Molecular recognition of a MarR family regulator by a nanobody

A phenylalanine, set beside a proline in a loop, was the most distinctive residue of this site on a MarR family transcriptional regulator from Bifidobacterium. The binder was a nanobody of 118 residues. Every structure and outcome described here came from computational prediction, and none was measured.

Target sequence: MNVTDARASKVMESKIDGGSDDDARVHENTTLGNWKTRIVDGRRCVKVMAKRLRSFELTVDDWLILDAIAKHGGITMSRIAEETVLPAATLSRLVDRLTDEALVYRKANPFDRRQIQVYVSQRGMHLLEKVADDLEGE

Starting nanobody: QVQLVESGGGLVQAGGSLRLSCAASGSSFRILYMGWYRQAPGKQRDFLAVINLGGSANYADSVKGRFTISRDNAKNTAYLQMNSLKVEDTAVYYCAAIFNDESGEQYWGQGTQVTVSS

Backbone model:
């Protein structure tokens, strides 16, 4: 929670030129710099991962959805949205496409028939295993 | 061939505890759900607890607060921790599993006897 981020905050320095020391600006700018770095690093990770996933005909969002479902064995659409941080409309469209490609399927929870869950198919599981093998081979 | 093997049953005094184990083997499919049921003589098999691959569990009302299901995915094993046992808990306990083979078929173990004496 606060260990790694607190470290970054603790090393924040007040060394700004001596003639224009703006306390709120200095502290805010260093804090904003940390957030900017995280966002830019995330964008770089997405680009690298997207290139790696191209040969599997998967987007990064497709992979995130498949991985989230596979981890639980079956979960609701709302739980997928929480795990992937995808907007509900986007998630619905992507899950529909993954269903059309036979990578996932919807089925009632056998222990709560009112609840519809999404599951990764055998084809989807084999694809995830191939991706994992490729990533570990690097 | 799929096999589910229960262990840990036996004789225990009322108020005592037992821990049941169920090891699954014989399939390359991942196990979506593992669960526990029990059957007393002359009665129907009753649902007790189920746990999904991610660790989410559901319990029958009759055992909530006393029984805890868990699983170790690396070992394909589920556990049932049974506390505050009562004579009424005397039964054969069965493990069940549903694999990710899209069939929905529930596979069963052979059962292990639990006897709670007063």
């Amino acid at each position: 929670m606060n260990v790694t981020d607190a470290r970054a905050s603790k090393v924040m320095e007040s060394k700004i030129d001596g003639g224009s020391d703006d306390d709120a600006r200095v502290h805010e700018n260093t804090t904003l710099g940390n957030w900017k770095t995280r966002i830019v690093d995330g964008r770089r990770c997405v680009k690298v991962m997207a290139k790696r996933l191209r040969s599997f005909e998967l987007t990064v969002d497709d992979w995130l959805i498949l991985d989230a479902i596979a981890k639980h064995g079956g979960i609701t659409m709302s739980r997928i949205a929480e795990e992937t941080v995808l907007p509900a409309a986007t998630l619905s469209r992507l899950v529909d496409r993954l269903t059309d490609e036979a990578l996932v399927y919807r089925k009632a929870n056998p222990f709560d028939r009112r609840q519809i869950q999404v599951y990764v198919s055998q084809r989807g599981m084999h694809l995830l295993e191939k991706v994992a093998d490729d990533l570990e081979g690097e | 061939q799929v096999q589910l093997v229960e262990s840990g049953g036996g004789l225990v005094q009322a108020g005592g505890s037992l821990r049941l184990s169920c090891a699954a083997s014989g399939s390359s499919f991942r196990i979506l759900y593992m669960g526990w049921y029990r059957q007393a003589p002359g009665k129907q098999r009753d649902f007790l607890a189920v746990i999904n691959l991610g660790g989410s569990a559901n319990y029958a009302d009759s055992v909530k607060g006393r029984f805890t299901i868990s699983r170790d995915n690396a070992k394909n094993t589920a556990y049932l921790q049974m506390n505050s046992l009562k004579v009424e808990d005397t039964a054969v306990y069965y493990c069940a599993a549903i694999f990710n083979d899209e069939s929905g078929e529930q596979y069963w173990g052979q059962g292990t006897q639990v006897t709670v004496s007063s």

Residues were numbered sequentially along each chain, without an antibody numbering scheme. In the starting model, the target's Phe111 lay against the nanobody's Tyr33, Phe47, Val50 and Ile98. The CDR2 backbone hydrogen-bonded to target His72 at the end of a helix, while CDR3 reached target Tyr105, Val120 and Gln122. Each mutant was made from, and compared with, the best design so far, called the current lead.

1. Once G54A+G104L+Q106L was made, the predicted interaction with the target was strengthened. In CDR3, Gly104 had only grazed target Lys107, whereas leucine packed against both Lys107 and Tyr119. In CDR2, Ala54 exchanged the glycine's backbone hydrogen bond with target His72 for packing, and CDR3's Leu106 found no stable partner. Added nonpolar contact was a plausible cause, though no swap could be credited alone. All three were carried forward.

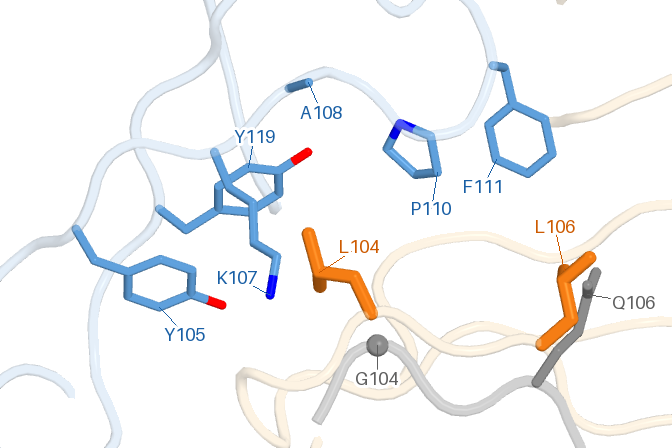
G104L and Q106L near target Lys107, Pro110, Phe111 and Tyr119, with old side chains in gray, new ones in orange and target residues in blue. Each close-up shows one of several predicted models, with close polar atoms joined by dashes; the discussion ignores those that don't recur across predictions.

2. When L53K+L104E was assessed, the mutant fell far short of the current lead in predicted binding. Leu53 had rested on target His72 and Gly73, and Leu104 on Lys107 and Tyr119. With charges at both positions, no reliable binding pose emerged. The cost of stripping water from charged groups may have been responsible, and the pair was discarded.

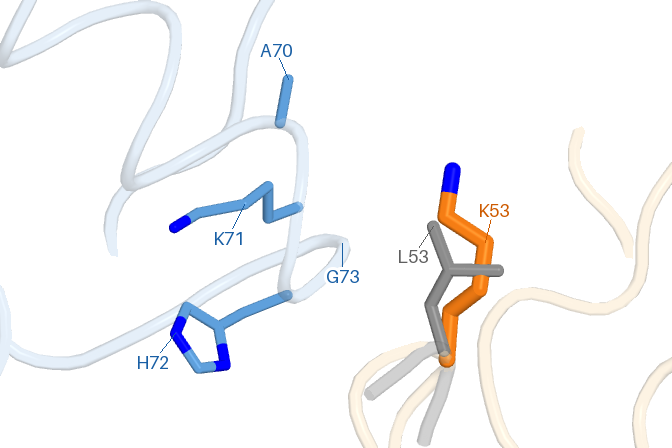
L53K beside target Lys71, His72 and Gly73.

3. Per the model, Y33Q probably boosted affinity for the target. In CDR1, Tyr33 had packed on target Pro110 and Phe111 and hydrogen-bonded to Gln117 and Tyr119. Glutamine kept the Phe111 and Gln117 contacts and added a bond to the target's Gly73 backbone. The nanobody's Tyr37 now reached Phe111 and its Asn52 engaged His72, although its Arg30 let go of Ala70 and Met125. A slimmer, flexible amide apparently let the surfaces settle differently. This mutant became the current lead.

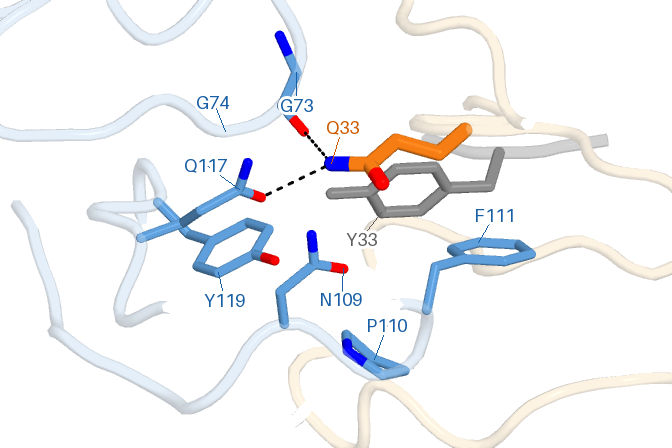
Y33Q among target Gly73, Pro110, Phe111, Gln117 and Tyr119.

4. Relative to the current lead, L53Y+I98L+D101S made the nanobody a much poorer predicted binder. Tyr53 kept the backbone bond with target His72 but lost the leucine's packing. In CDR3, Leu98 touched target Pro110 and Tyr119 where isoleucine had touched Pro110 and Phe111, and position 101 remained peripheral. Either the bulky ring or the shift away from Phe111 could have contributed. None of the swaps was kept.

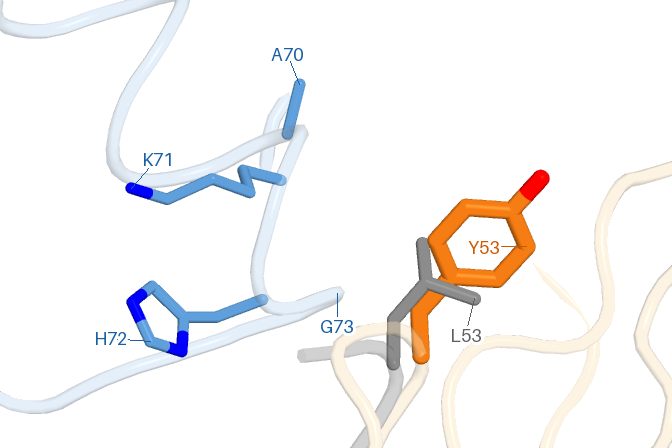
L53Y beside target Lys71, His72 and Gly73.

5. For predicted binding, F29L+A96K+N100F was very harmful. CDR1's Leu29 lost the hold that phenylalanine had on target Gln122. In CDR3, Phe100 packed on target Ser121, Gln122 and Met125 but gave up a backbone hydrogen bond to Gln122. Lys96 bonded to the target's Pro110 backbone, yet it put a long, charged chain beside Phe111, where alanine had sufficed. Crowding may have followed, since the nanobody's Leu106, by now resting on that ring, lost contact with it. The mutant was dropped.

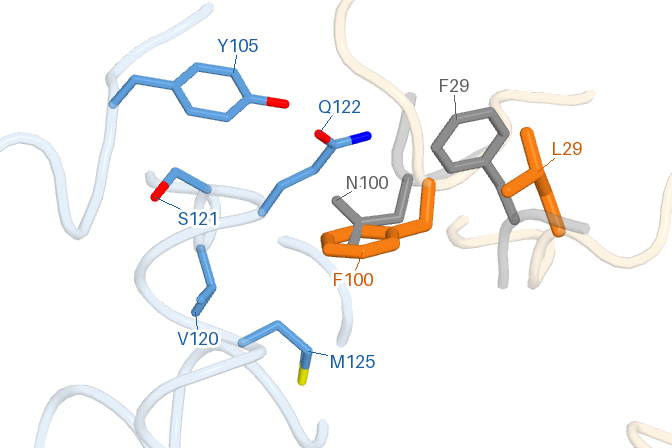
N100F and F29L near target Ser121, Gln122 and Met125.

6. The S28T+N100D pair was essentially neutral for predicted affinity. Neither residue at CDR1 position 28 held the target steadily, and Asp100 made the same backbone bond to target Gln122 as asparagine. A main-chain contact would be expected to tolerate a side chain of similar shape. The nanobody's Gln33 lost its bond to Gly73 while its Arg30 regained Ala70 and Met125. The current lead stayed.

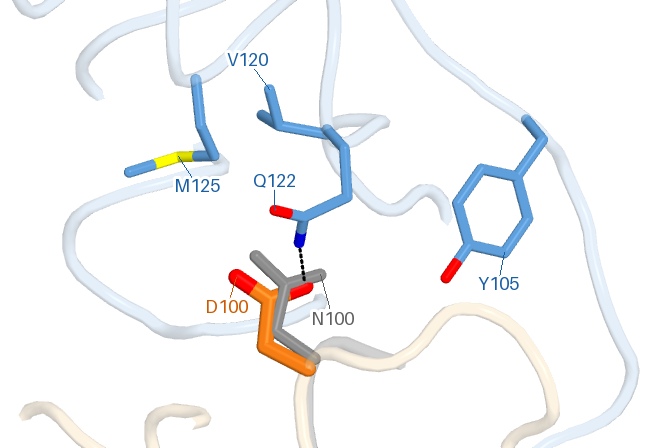
N100D near target Tyr105, Val120, Gln122 and Met125.

7. Once L53W was made, the modelled interaction was undermined. Tryptophan preserved the backbone bond with target His72, but it did not pack on His72 and Gly73 as leucine had. The large, rigid ring probably suited this helix end poorly, and the swap was rejected.

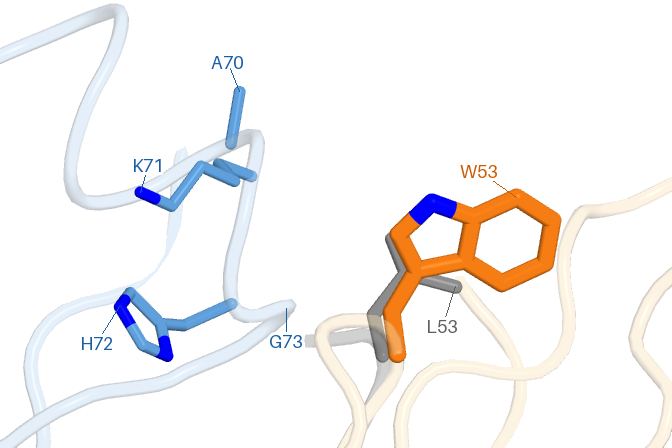
L53W beside target Ala70, Lys71, His72 and Gly73.

8. On assessment of S56N, the mutant was predicted to perform like the current lead. In CDR2, Ser56 had merely brushed target Arg79, while asparagine hydrogen-bonded to His72. An exposed hydrogen bond often gains little, because it replaces bonds to water, and that may have applied here. Serine was retained.

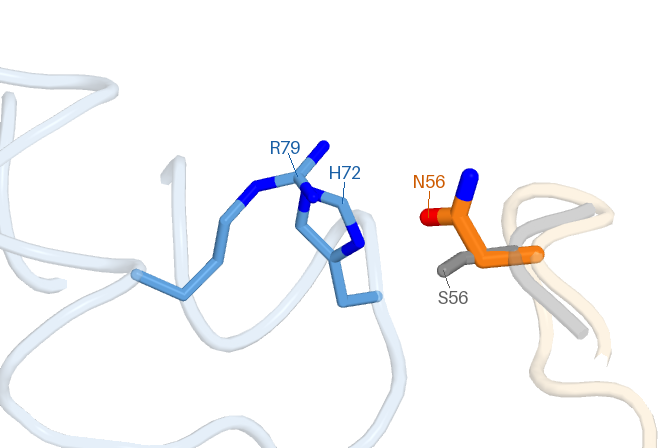
S56N near target His72 and Arg79.

9. According to the model, Q33F+A54G probably lowered affinity. Phe33 packed on target Pro110, Phe111 and Tyr119, but its ring could not reproduce the glutamine's hydrogen bonds to Gly73 and Gln117. Gly54 traded packing on target His72 for backbone bonds with Lys71 and His72, and the nanobody's Asn52 lost its packing on the histidine. The result agreed with a preference for glutamine at 33, although the two effects were not separated. Both swaps were set aside.

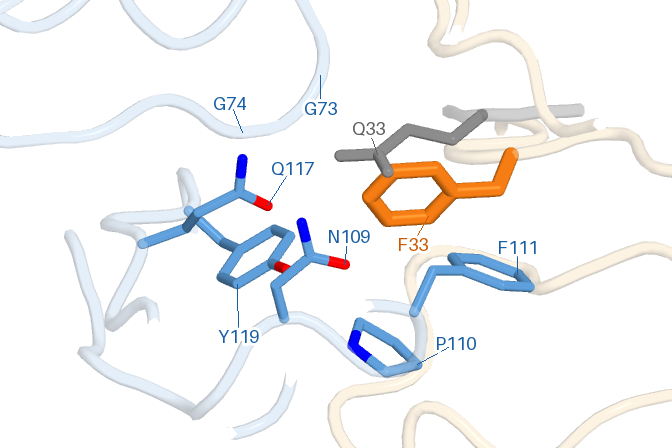
Q33F among target Gly73, Pro110, Phe111, Gln117 and Tyr119.

10. Compared with the current lead, L106S left the nanobody a far poorer binder in the prediction. Leu106 had covered target Pro110 and Phe111, while serine scarcely reached the proline. The nanobody's Phe47 also lost Phe111, and its Gln33 lost the bond to Gly73. This single swap suggested that the leucine had become an important part of the hydrophobic enclosure around the ring. Leucine stayed.

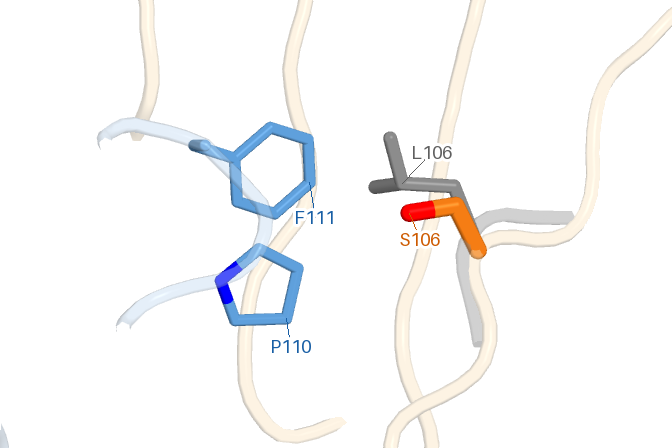
L106S beside target Pro110 and Phe111.

11. For modelled binding, V50I+N52R was strongly detrimental. In CDR2, Ile50 still packed on target Phe111, though the nanobody's Phe47 no longer did. Asn52 had both hydrogen-bonded to and packed on target His72, whereas arginine only skimmed His72, Gly74, Gln115 and Gln117. It was probably too long for that close partnership, but the larger residue at 50 may have shared the blame. Neither was adopted.

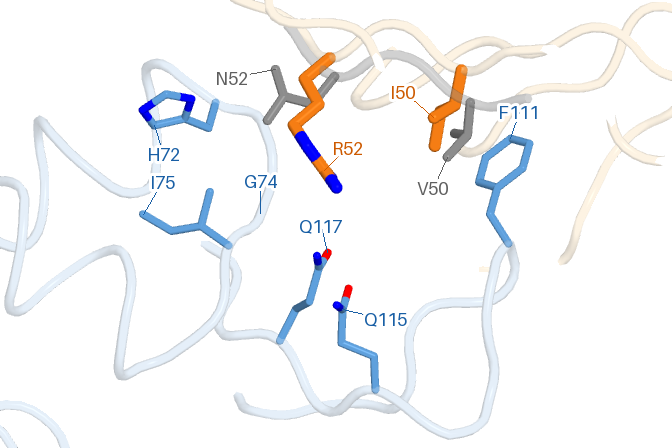
N52R and V50I near target His72, Gly74, Phe111 and Gln117.

12. The L32Y swap sharply reduced predicted affinity. In CDR1, Leu32 had packed on target Gly73 and Tyr119, and with tyrosine the nanobody could not be placed with confidence. The space between those residues was presumably too tight for a longer, flat side chain, although no dependable structure could confirm this. Leucine was kept.

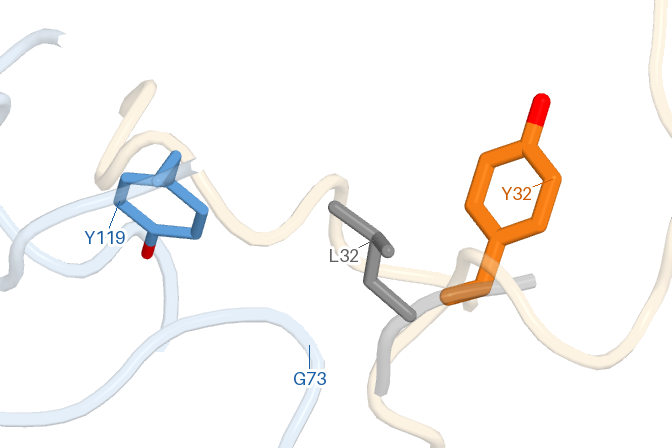
L32Y, overlaid on the current lead's pose, beside target Gly73 and Tyr119.

13. Once L104F+L106T was made, the computed interaction was severely weakened. Phe104 kept the leucine's packing on target Tyr105, Lys107 and Tyr119 and added Pro110. Thr106, however, lost Phe111 and hardly touched Pro110. The resemblance to L106S pointed to the small polar residue as the likelier cause, leaving the worth of Phe104 unresolved. The mutant was discarded.

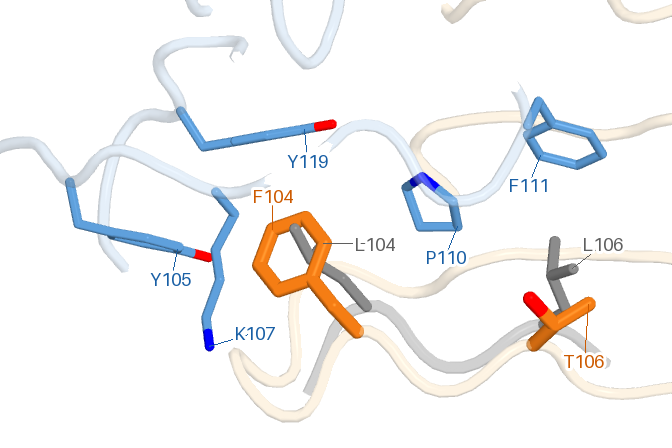
L104F and L106T against target Tyr105, Lys107, Pro110, Phe111 and Tyr119.

14. When R30Q+L53F+L106Y was assessed, it greatly underperformed the current lead in predicted binding. No credible pose was found. CDR1's Arg30 had made only glancing contact with target Met125, while the two leucines had packed on His72 and Gly73 and on Pro110 and Phe111. Aromatic bulk at those closer contacts was the more plausible problem, and the current lead stood.

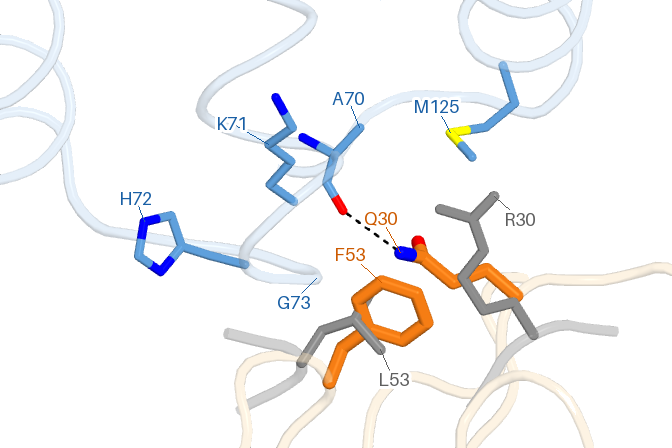
L53F and R30Q near target Ala70, His72, Gly73 and Met125.

15. Per the model, S56N+A97M probably made little difference to affinity. Asn56 again hydrogen-bonded to target His72, and CDR3's Met97 stayed as marginal to Phe111 as alanine had been. The nanobody's Gln33 lost its bond to Gly73, which suggested that this bond alone was not decisive. Neither swap was carried forward.

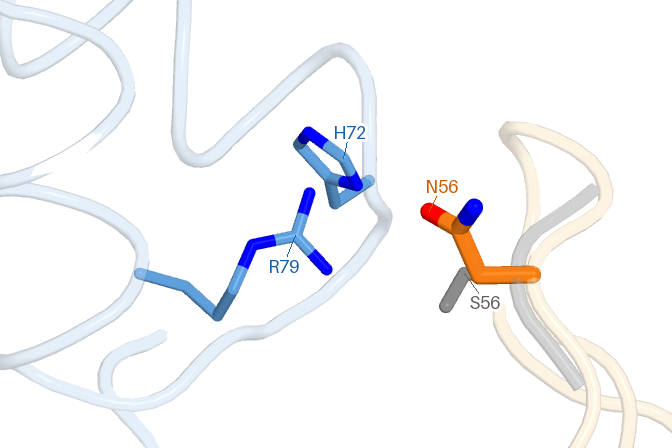
S56N near target His72 and Arg79.

16. Relative to the current lead, L53A gave a roughly equivalent predicted binder. Alanine lost the packing on target His72 and Gly73 but kept the backbone bond with His72. The leucine's packing therefore seemed dispensable, and the penalty for tryptophan was better explained by bulk than by lost contact. Leu53 remained.

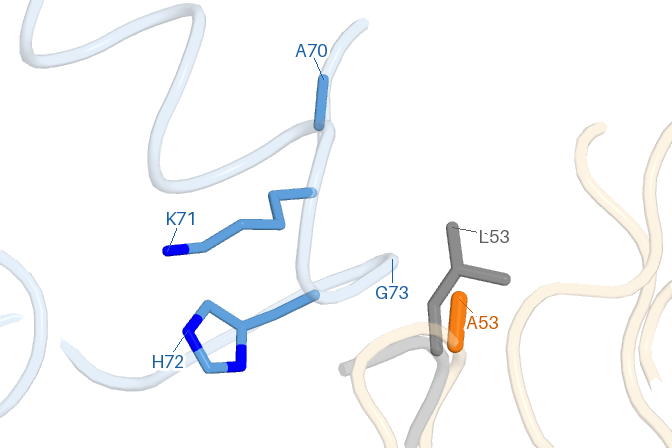
L53A beside target Lys71, His72 and Gly73.

17. For predicted binding, N52D+L104I was beneficial. Asp52 kept the hydrogen bond and packing with target His72, and its carboxylate may have been a stronger partner for the imidazole. Ile104 held target Tyr105, Lys107 and Tyr119 and also reached Pro110. The nanobody's Gln33 gained a bond to the Gly74 backbone, and its Ile98 gained packing on Tyr119. Both swaps preserved size while altering charge or branching, and their contributions were not separated. The mutant became the current lead.

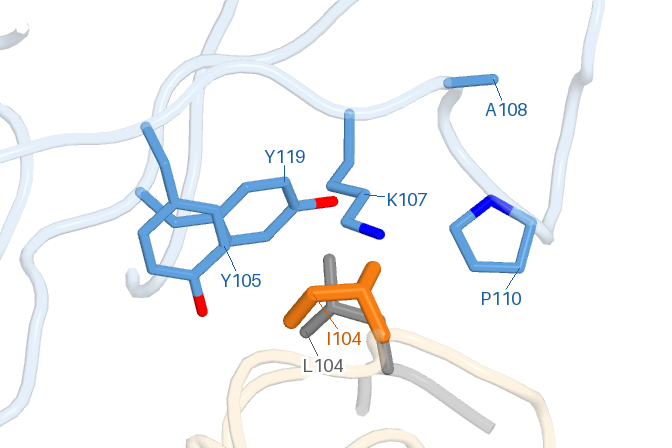
L104I against target Tyr105, Lys107, Pro110 and Tyr119.

The best design overall carried Y33Q+N52D+G54A+G104I+Q106L. It was predicted to bind far better than the starting nanobody, with a confidently modelled interface.

Final nanobody: QVQLVESGGGLVQAGGSLRLSCAASGSSFRILQMGWYRQAPGKQRDFLAVIDLAGSANYADSVKGRFTISRDNAKNTAYLQMNSLKVEDTAVYYCAAIFNDESIELYWGQGTQVTVSS

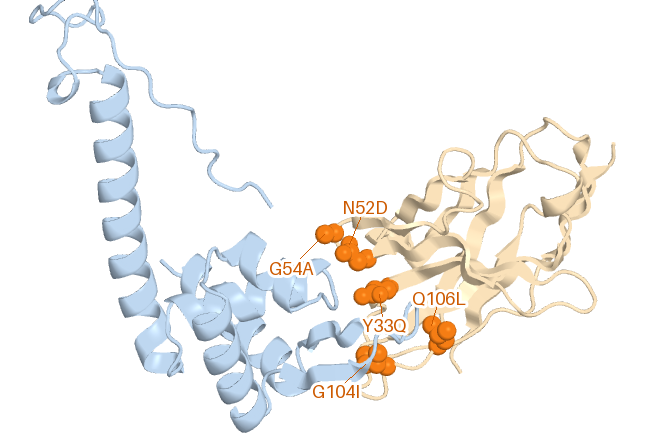
The whole final complex, with the target in pale blue, the nanobody in pale orange and the side chains that differ from the start as orange spheres.

The predictions favored a hydrophobic enclosure for target Pro110 and Phe111, built from the nanobody's Tyr37, Phe47, Val50, Ala96, Ile98 and Leu106, with the clearest evidence for Leu106. Beside it, they favored a branched aliphatic residue at 104 against target Tyr105, Lys107 and Tyr119, and leucine at 32 against Gly73 and Tyr119. Polar contacts were best served by glutamine at 33, facing target Gly73, Gly74 and Gln117, and by a short aspartate or asparagine at 52, facing His72. Position 53 offered its backbone to His72 and accepted leucine or alanine, while Ala54 packed alongside. The nanobody's Phe29, Asn100 and Glu102 held the edge at target Gln122, and the swaps tried at 28, 56 and 97 brought no evident gain.

The predictions disfavored aromatic bulk at nanobody positions 32 and 53 and small polar residues at 106. Long charged side chains at 52, 53, 96 and 104 also appeared unwelcome, though they were tried only alongside other swaps.